Substitutions in a nanobody directed at a Thermus DUF3234 protein

The target was a DUF3234 domain-containing protein from Thermus, possibly a single domain of it.

Target sequence: MAPDLSGTWYVLEGDPGEHLVVEALGERLSGIWTSRELAEAFLAHHPHLGMRVSALESRALKEAYLRALGMLQVEAVMVDYRPGTHRAQVARVKDLLEEVRRA

Starting nanobody: QVQLVESGGGLVQPGGSLRLSCAASGFTFSGYSMNWYRQVPGQGLEWVTSIKRSGRTLYADSVKGRFTVSRDNPKSTVSLQMNSLKPEDTGVYYCMALNVLNITDKHWGQGTQVTVSS

Predicted starting complex, target first:
Amino acid sequence: MAPDLSGTWYVLEGDPGEHLVVEALGERLSGIWTSRELAEAFLAHHPHLGMRVSALESRALKEAYLRALGMLQVEAVMVDYRPGTHRAQVARVKDLLEEVRRA
Amino acid sequence: QVQLVESGGGLVQPGGSLRLSCAASGFTFSGYSMNWYRQVPGQGLEWVTSIKRSGRTLYADSVKGRFTVSRDNPKSTVSLQMNSLKPEDTGVYYCMALNVLNITDKHWGQGTQVTVSS
Repeated sequence: MAPDLSGTWYVLEGDPGEHLVVEALGERLSGIWTSRELAEAFLAHHPHLGMRVSALESRALKEAYLRALGMLQVEAVMVDYRPGTHRAQVARVKDLLEEVRRA
Repeated sequence: QVQLVESGGGLVQPGGSLRLSCAASGFTFSGYSMNWYRQVPGQGLEWVTSIKRSGRTLYADSVKGRFTVSRDNPKSTVSLQMNSLKPEDTGVYYCMALNVLNITDKHWGQGTQVTVSS
């Protein structure tokens, strides 16, 4: 099932221009969480990152995030990723950008 | 070759101070956040402090107010001033360099022993 990303997006932001970037299998990925609680749970396992959870409540904020990811050469995001070996759904940045623009 | 070498560990009485240093080579130091971890005997690896590329510092609650991390980018060094040391601070202290543009790109030092004991 495709994840429901119609609501608020929760993302990790650090210092200006810093977003979560993980390299796996030749891909650069960031994250979107569908609840603050899920994002905070991930962040609790990574205190060294010095990041915070930011809520993207508007189309404009979501679009700005996706464009920032593009500038970091991040083309996909993990949705509701939990630390460890669990599966995470992946969404393509360009597909999300088209969806956000249509809404 | 990437190398991180910690130094400055030793034996100190409770309430004392130590200053650790980590010398880095083989990568662009200013592009990495620098981190201190410690391994307490019988326990897992514990994050202690970080200093980001910008100089912004982060501390675990257990060391806040007692420890101060700093970096010297021209010398490719990170330092940890440890004051008001407690027996609970005993452990092997590791320096870790993290690439902020890919958090799976990490480099670890070999560690320096800190012992806080009467």

The site comprised target loop and strand residues from Asp15 to Glu23, nearby Arg28, the His46 to Met51 stretch and helical Leu72. Numbering runs sequentially along each chain, without an antibody scheme. All structures and outcomes here came from computation, and none from experiment. Each step altered the parent, the best design so far.

1. With p.Asn35Ser (CDR1) and p.Leu101Phe (CDR3), the nanobody was predicted to bind more tightly, and it became the parent. Position 35 only grazed target His48, before and after. Phe101 kept the backbone hydrogen bond to target Arg28 and added packing against Glu18 and Leu72, plausibly because its ring offered a broader surface.

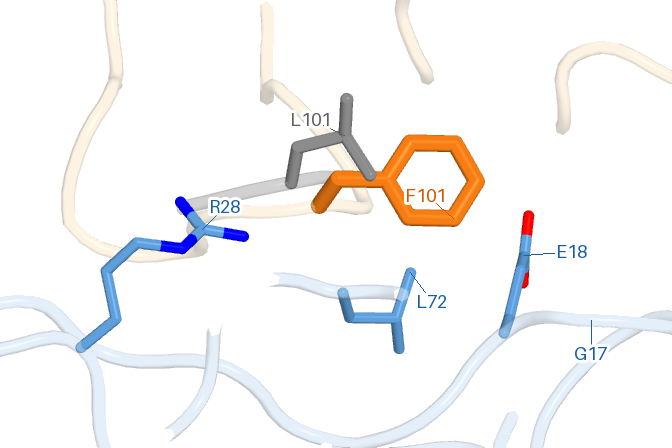
The p.Leu101Phe substitution near target Glu18, Arg28 and Leu72, with the old side chain gray, the new one orange and target residues blue. In every panel, a dashed line is a polar contact in that particular model; the discussion ignores those that don't recur across predictions.

2. The pair p.Gly31Ser (CDR1) and p.Phe101Leu was predicted to weaken binding and was dropped. Neither residue at 31 made a lasting contact, whereas Leu101 gave up the packing on target Glu18 and Leu72, again suggesting that the ring mattered.

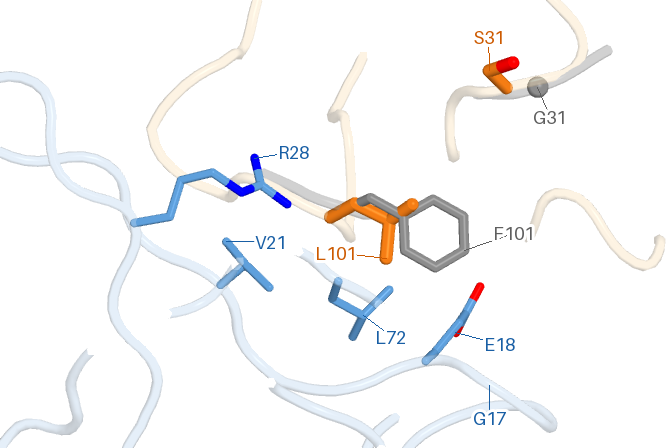
The p.Phe101Leu and p.Gly31Ser substitutions, with target Glu18, Arg28 and Leu72.

3. Combining p.Leu58Phe (CDR2) with p.Ile103Gly (CDR3) was predicted to destabilize the complex greatly, leaving no reliable model. In the parent, Leu58 lay against target Gly50, while Ile103 nestled against Leu20, Val22 and Leu49 and bonded backbone to backbone with Val21. Glycine could offer no such hydrophobic packing, though either substitution may have contributed.

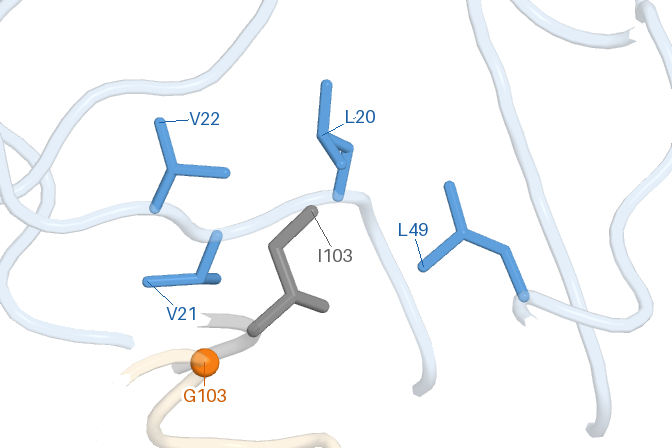
The p.Ile103Gly substitution beside target Leu20, Val21, Val22 and Leu49.

4. Two CDR3 substitutions, p.Leu98Val and p.Lys106Glu, were predicted to stabilize the complex and were carried forward. The smaller Val98 still brushed target His48 but no longer Leu49, and Glu106 lost lysine's faint contact with His48. Binder Met96 now packed against that histidine, so the benefit may have been indirect.

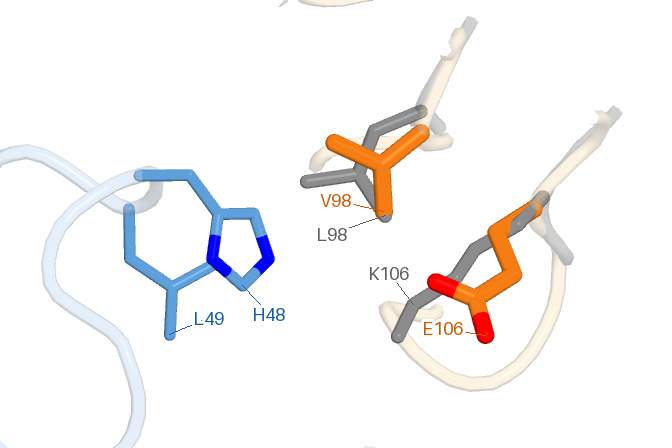
The p.Leu98Val and p.Lys106Glu substitutions, with target His48 and Leu49.

5. The variant carrying p.Phe101Trp and p.Asn102Asp, both in CDR3, was predicted to bind much more weakly. Trp101 merely preserved the parent's contacts with target Arg28 and Leu72. Asn102 had hydrogen-bonded to both backbone and side chain of target Glu23; Asp102 kept the backbone bond but brought two negative charges together, a likely penalty. Binder Thr104 also lost its bond to the Glu23 backbone.

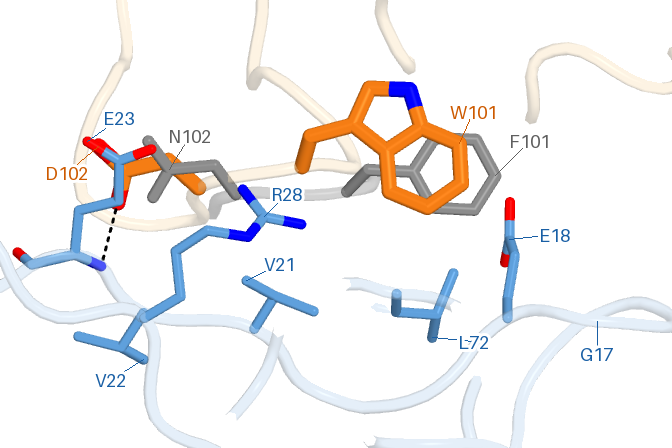
The p.Phe101Trp and p.Asn102Asp substitutions near target Glu23, Arg28 and Leu72.

6. Pairing p.Phe101Leu with p.Thr104Asn (CDR3) gave far worse predicted binding. Asn104 retained the bond to the target's Glu23 backbone, but Leu101 did not pack on Leu72. Binder Arg53 and Val100 both let go of target Glu18, and gains by Lys52 at Asp15 and Asn102 at Glu23 apparently did not compensate.

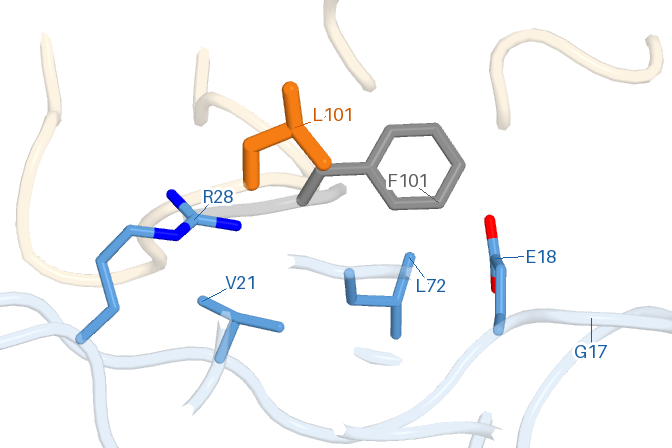
The p.Phe101Leu substitution near target Glu18, Arg28 and Leu72.

7. With p.Lys52Leu (CDR2) and p.Val100Ile (CDR3), the design was predicted to bind better and replaced the parent. Leu52 surrendered a salt bridge to target Glu18 and a hydrogen bond to the Leu49 backbone, keeping only light contacts. Ile100, one carbon larger than valine, extended its packing from Glu18 to Leu49 and Met51, and binder Phe101 regained Glu18. The added nonpolar contact may have outweighed the lost polar bonds.

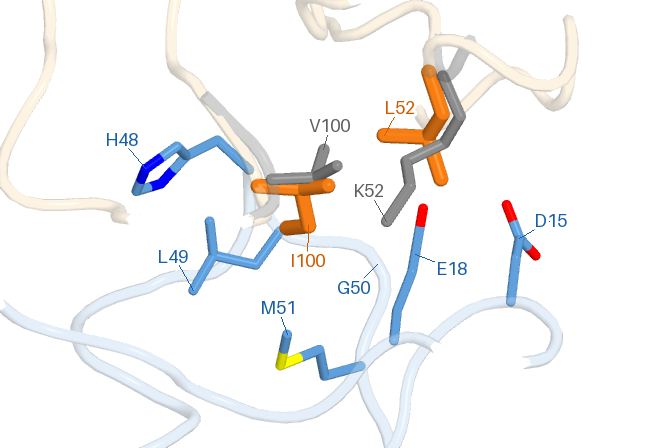
The p.Lys52Leu and p.Val100Ile substitutions among target Asp15, Glu18, Leu49 and Met51.

8. Together, p.Ser54Tyr (CDR2) and p.Asn102Val were predicted to destabilize the complex severely, and no dependable arrangement emerged. Ser54 had hydrogen-bonded to target Asp15, and Asn102 to Glu23. Tyrosine may have been too long for the first role, and valine had no polar side chain for the second.

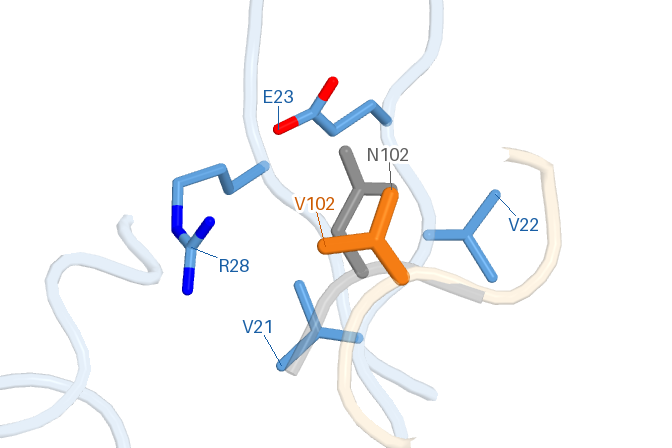
The p.Asn102Val substitution near target Val22, Glu23 and Arg28.

9. After p.Ser50Arg (CDR2) and p.Phe101Tyr, predicted binding was much weaker, with the nanobody's placement uncertain. Ser50 had only skimmed target His48, but arginine might have crowded it. Tyrosine added a hydroxyl to the ring that had rested on target Glu18 and Leu72. The two effects could not be separated.

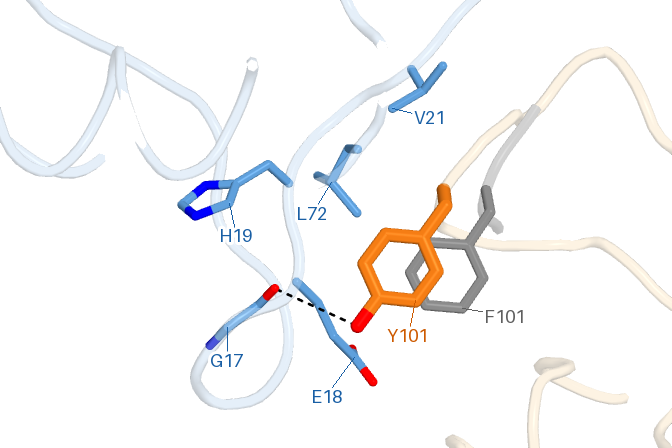
The p.Phe101Tyr substitution near target Gly17, Glu18 and Leu72.

10. The CDR2 pair p.Arg53Gln and p.Leu58Phe was predicted to bind far worse. Neutral Gln53 lost arginine's salt bridge to target Glu18 and found no other partner. Phe58 spread from target Gly50 onto His48 and Leu49, so the missing charge pair was the more obvious suspect, although more contact need not have meant a better fit.

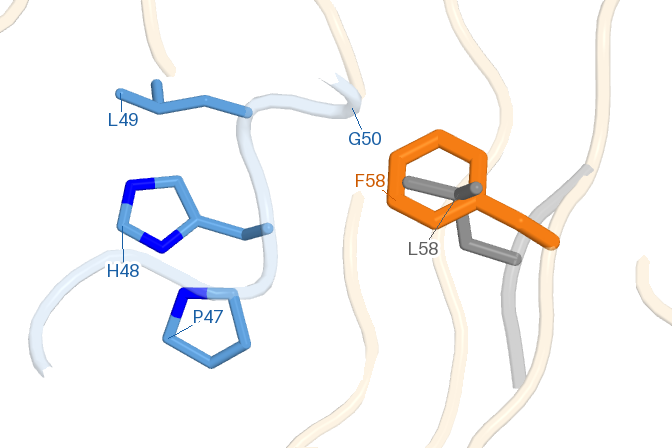
The p.Leu58Phe substitution beside target His48, Leu49 and Gly50.

11. Introducing p.Ile100Leu and p.Phe101Ser was predicted to weaken binding. Leu100, branched differently from isoleucine, touched target Glu18 and Leu49 only lightly and left Met51. Ser101 kept just the backbone bond to Arg28. Binder Asn102 and Thr104 each lost a hydrogen bond to target Glu23, suggesting that looser packing had disturbed the rest of the loop.

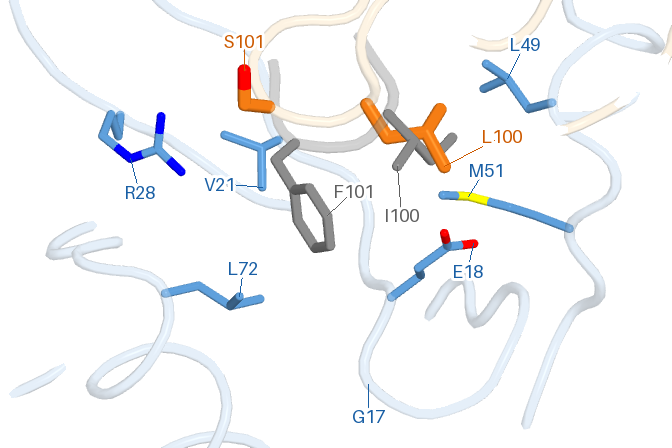
The p.Ile100Leu and p.Phe101Ser substitutions near target Glu18, Leu49, Met51 and Leu72.

12. A design with p.Ser54Asp and p.Phe101Tyr was predicted to bind much more weakly and could not be placed reliably. Aspartate put a negative charge where serine had bonded to the target's acidic Asp15, inviting repulsion. Tyr101, shared with step 9, was another possible cause.

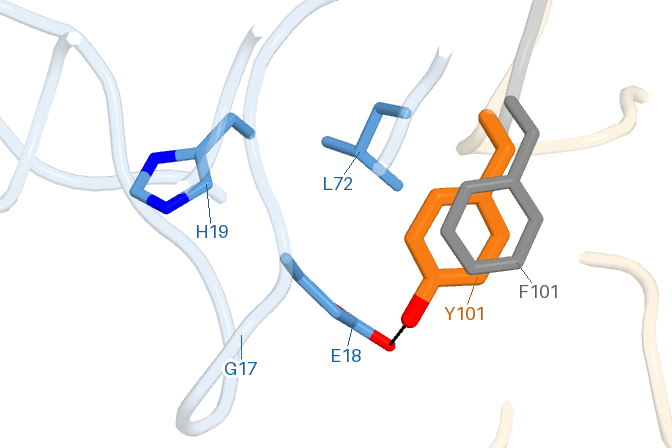
The p.Phe101Tyr substitution with target Glu18, His19 and Leu72.

13. The substitutions p.Arg56Lys (CDR2) and p.Val98Leu were predicted to destabilize the complex. Arg56 had reached both target Asp15, by a salt bridge, and the Gly50 backbone. Lys56 held neither, perhaps because it lacked arginine's reach and multiple hydrogen-bond donors. Leu98 again brushed target Leu49, while binder Ile100 lost its packing there and Leu58 came away from Gly50.

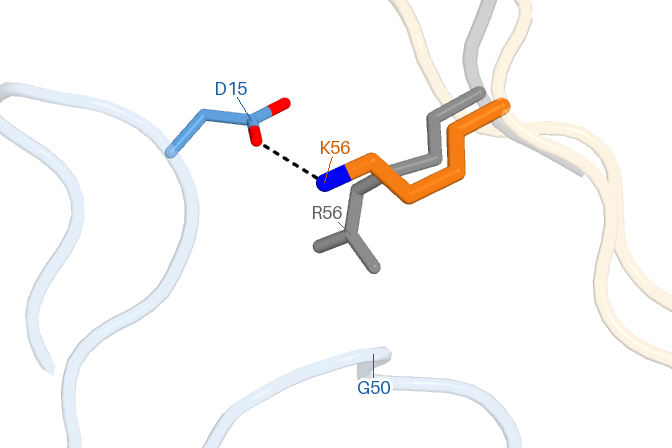
The p.Arg56Lys substitution near target Asp15 and Gly50.

14. With p.Ser50Asn and p.Ile103Thr, the nanobody was predicted to bind far worse, and no trustworthy complex was obtained. Threonine kept isoleucine's branching but was smaller and polar, probably a poor match for target Leu20, Val22 and Leu49. Asparagine also added bulk near target His48.

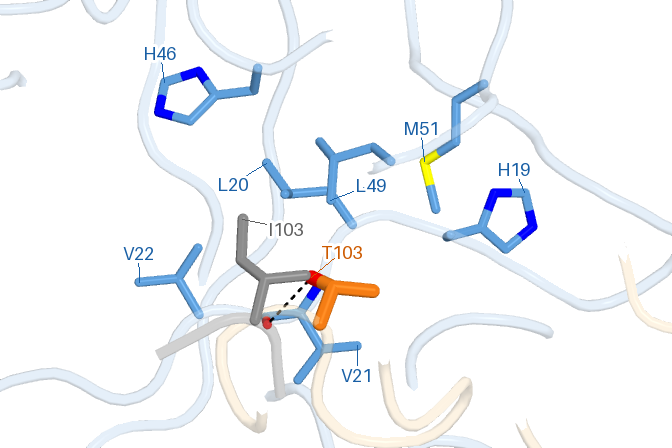
The p.Ile103Thr substitution beside target Leu20, Val22 and Leu49.

15. The combination of p.Leu52Tyr and p.Ile103Trp was predicted to weaken binding sharply, again without a credible model. Both introduced large rings, one where Leu52 had skirted target Asp15 and His48 to Gly50, the other in the hydrophobic patch occupied by Ile103. Together with steps 3 and 14, this suggested that the patch selected for size as well as hydrophobicity.

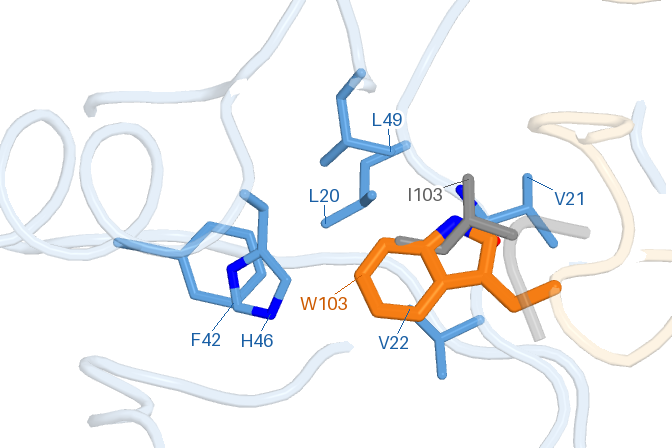
The p.Ile103Trp substitution among target Leu20, Val22, Phe42 and Leu49.

16. For p.Phe101Tyr with p.Thr104Val, the prediction was a much less stable complex of uncertain geometry. Valine removed the threonine hydroxyl, probably the group that had bonded to the target's Glu23 backbone. Tyr101 had now accompanied this outcome with three different partners, which cast suspicion on it without isolating it.

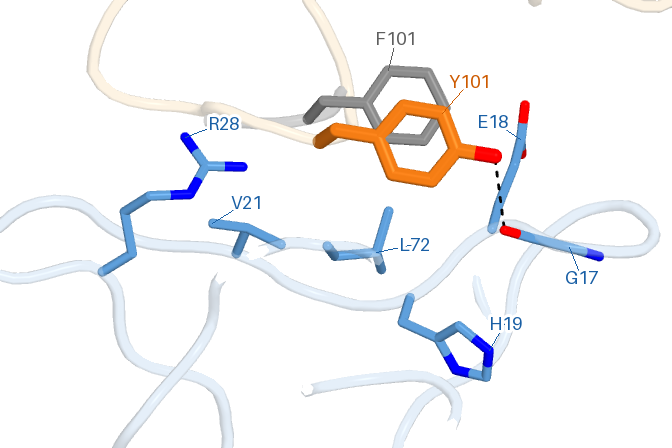
The p.Phe101Tyr substitution near target Glu18, Val21, Arg28 and Leu72.

17. The pair p.Ser50Trp and p.Val98Gln was predicted to bind much worse, and the binding mode was unresolved. Both replaced small residues lying lightly against target His48. Crowding there was a plausible explanation, consistent with steps 9, 13 and 14, though the contacts did not establish it.

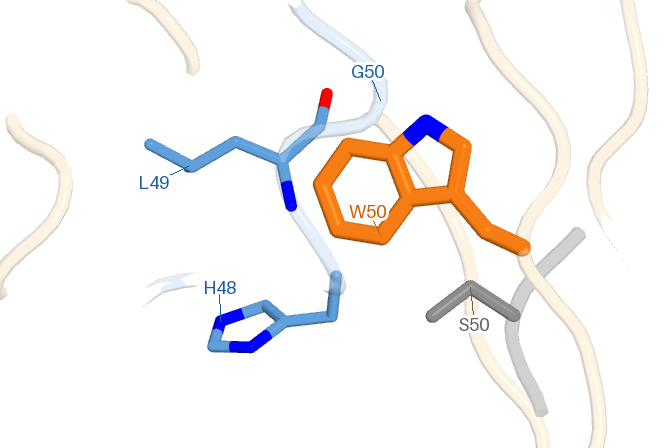
The p.Ser50Trp substitution beside target His48, Leu49 and Gly50.

The best design was that of step 7, carrying p.Asn35Ser, p.Lys52Leu, p.Leu98Val, p.Val100Ile, p.Leu101Phe and p.Lys106Glu. Its interface was modelled with confidence, and it was predicted to bind much more tightly than the starting nanobody.

Final nanobody: QVQLVESGGGLVQPGGSLRLSCAASGFTFSGYSMSWYRQVPGQGLEWVTSILRSGRTLYADSVKGRFTVSRDNPKSTVSLQMNSLKPEDTGVYYCMAVNIFNITDEHWGQGTQVTVSS

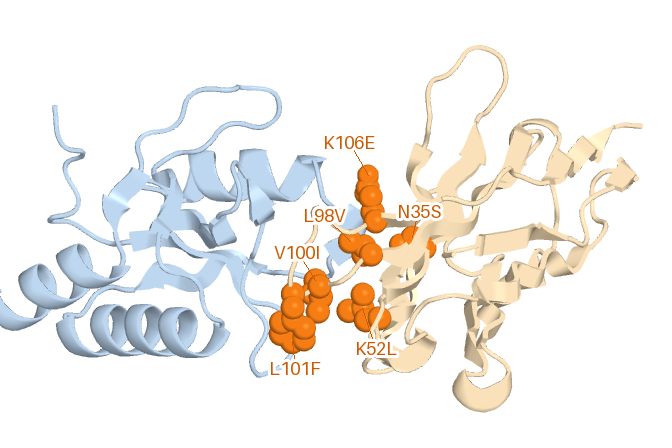
The whole final complex, with the target pale blue, the binder pale orange and side chains that differ from the start as orange spheres.

Substitutions always came in pairs, so preferences at single positions remained inferences. The predictions favored closely fitted hydrophobic residues in the binder's CDR3: Ile100 against target Leu49 and Met51, Phe101 against Glu18 and Leu72, and Ile103 against Leu20, Val22 and Leu49. The target's acidic residues suited positive or neutral hydrogen-bond donors, with binder Arg53 at Glu18, Ser54 and Arg56 at Asp15, and Asn102 and Thr104 at Glu23. Target His48 was held by binder Met96 and framework Tyr37 and Trp47, with small residues preferred nearby at 50 and 98. The predictions argued against acidic side chains facing Asp15 or Glu23, replacing either CDR2 arginine, adding bulk beside His48, and changing the size or polarity of Phe101 and Ile103.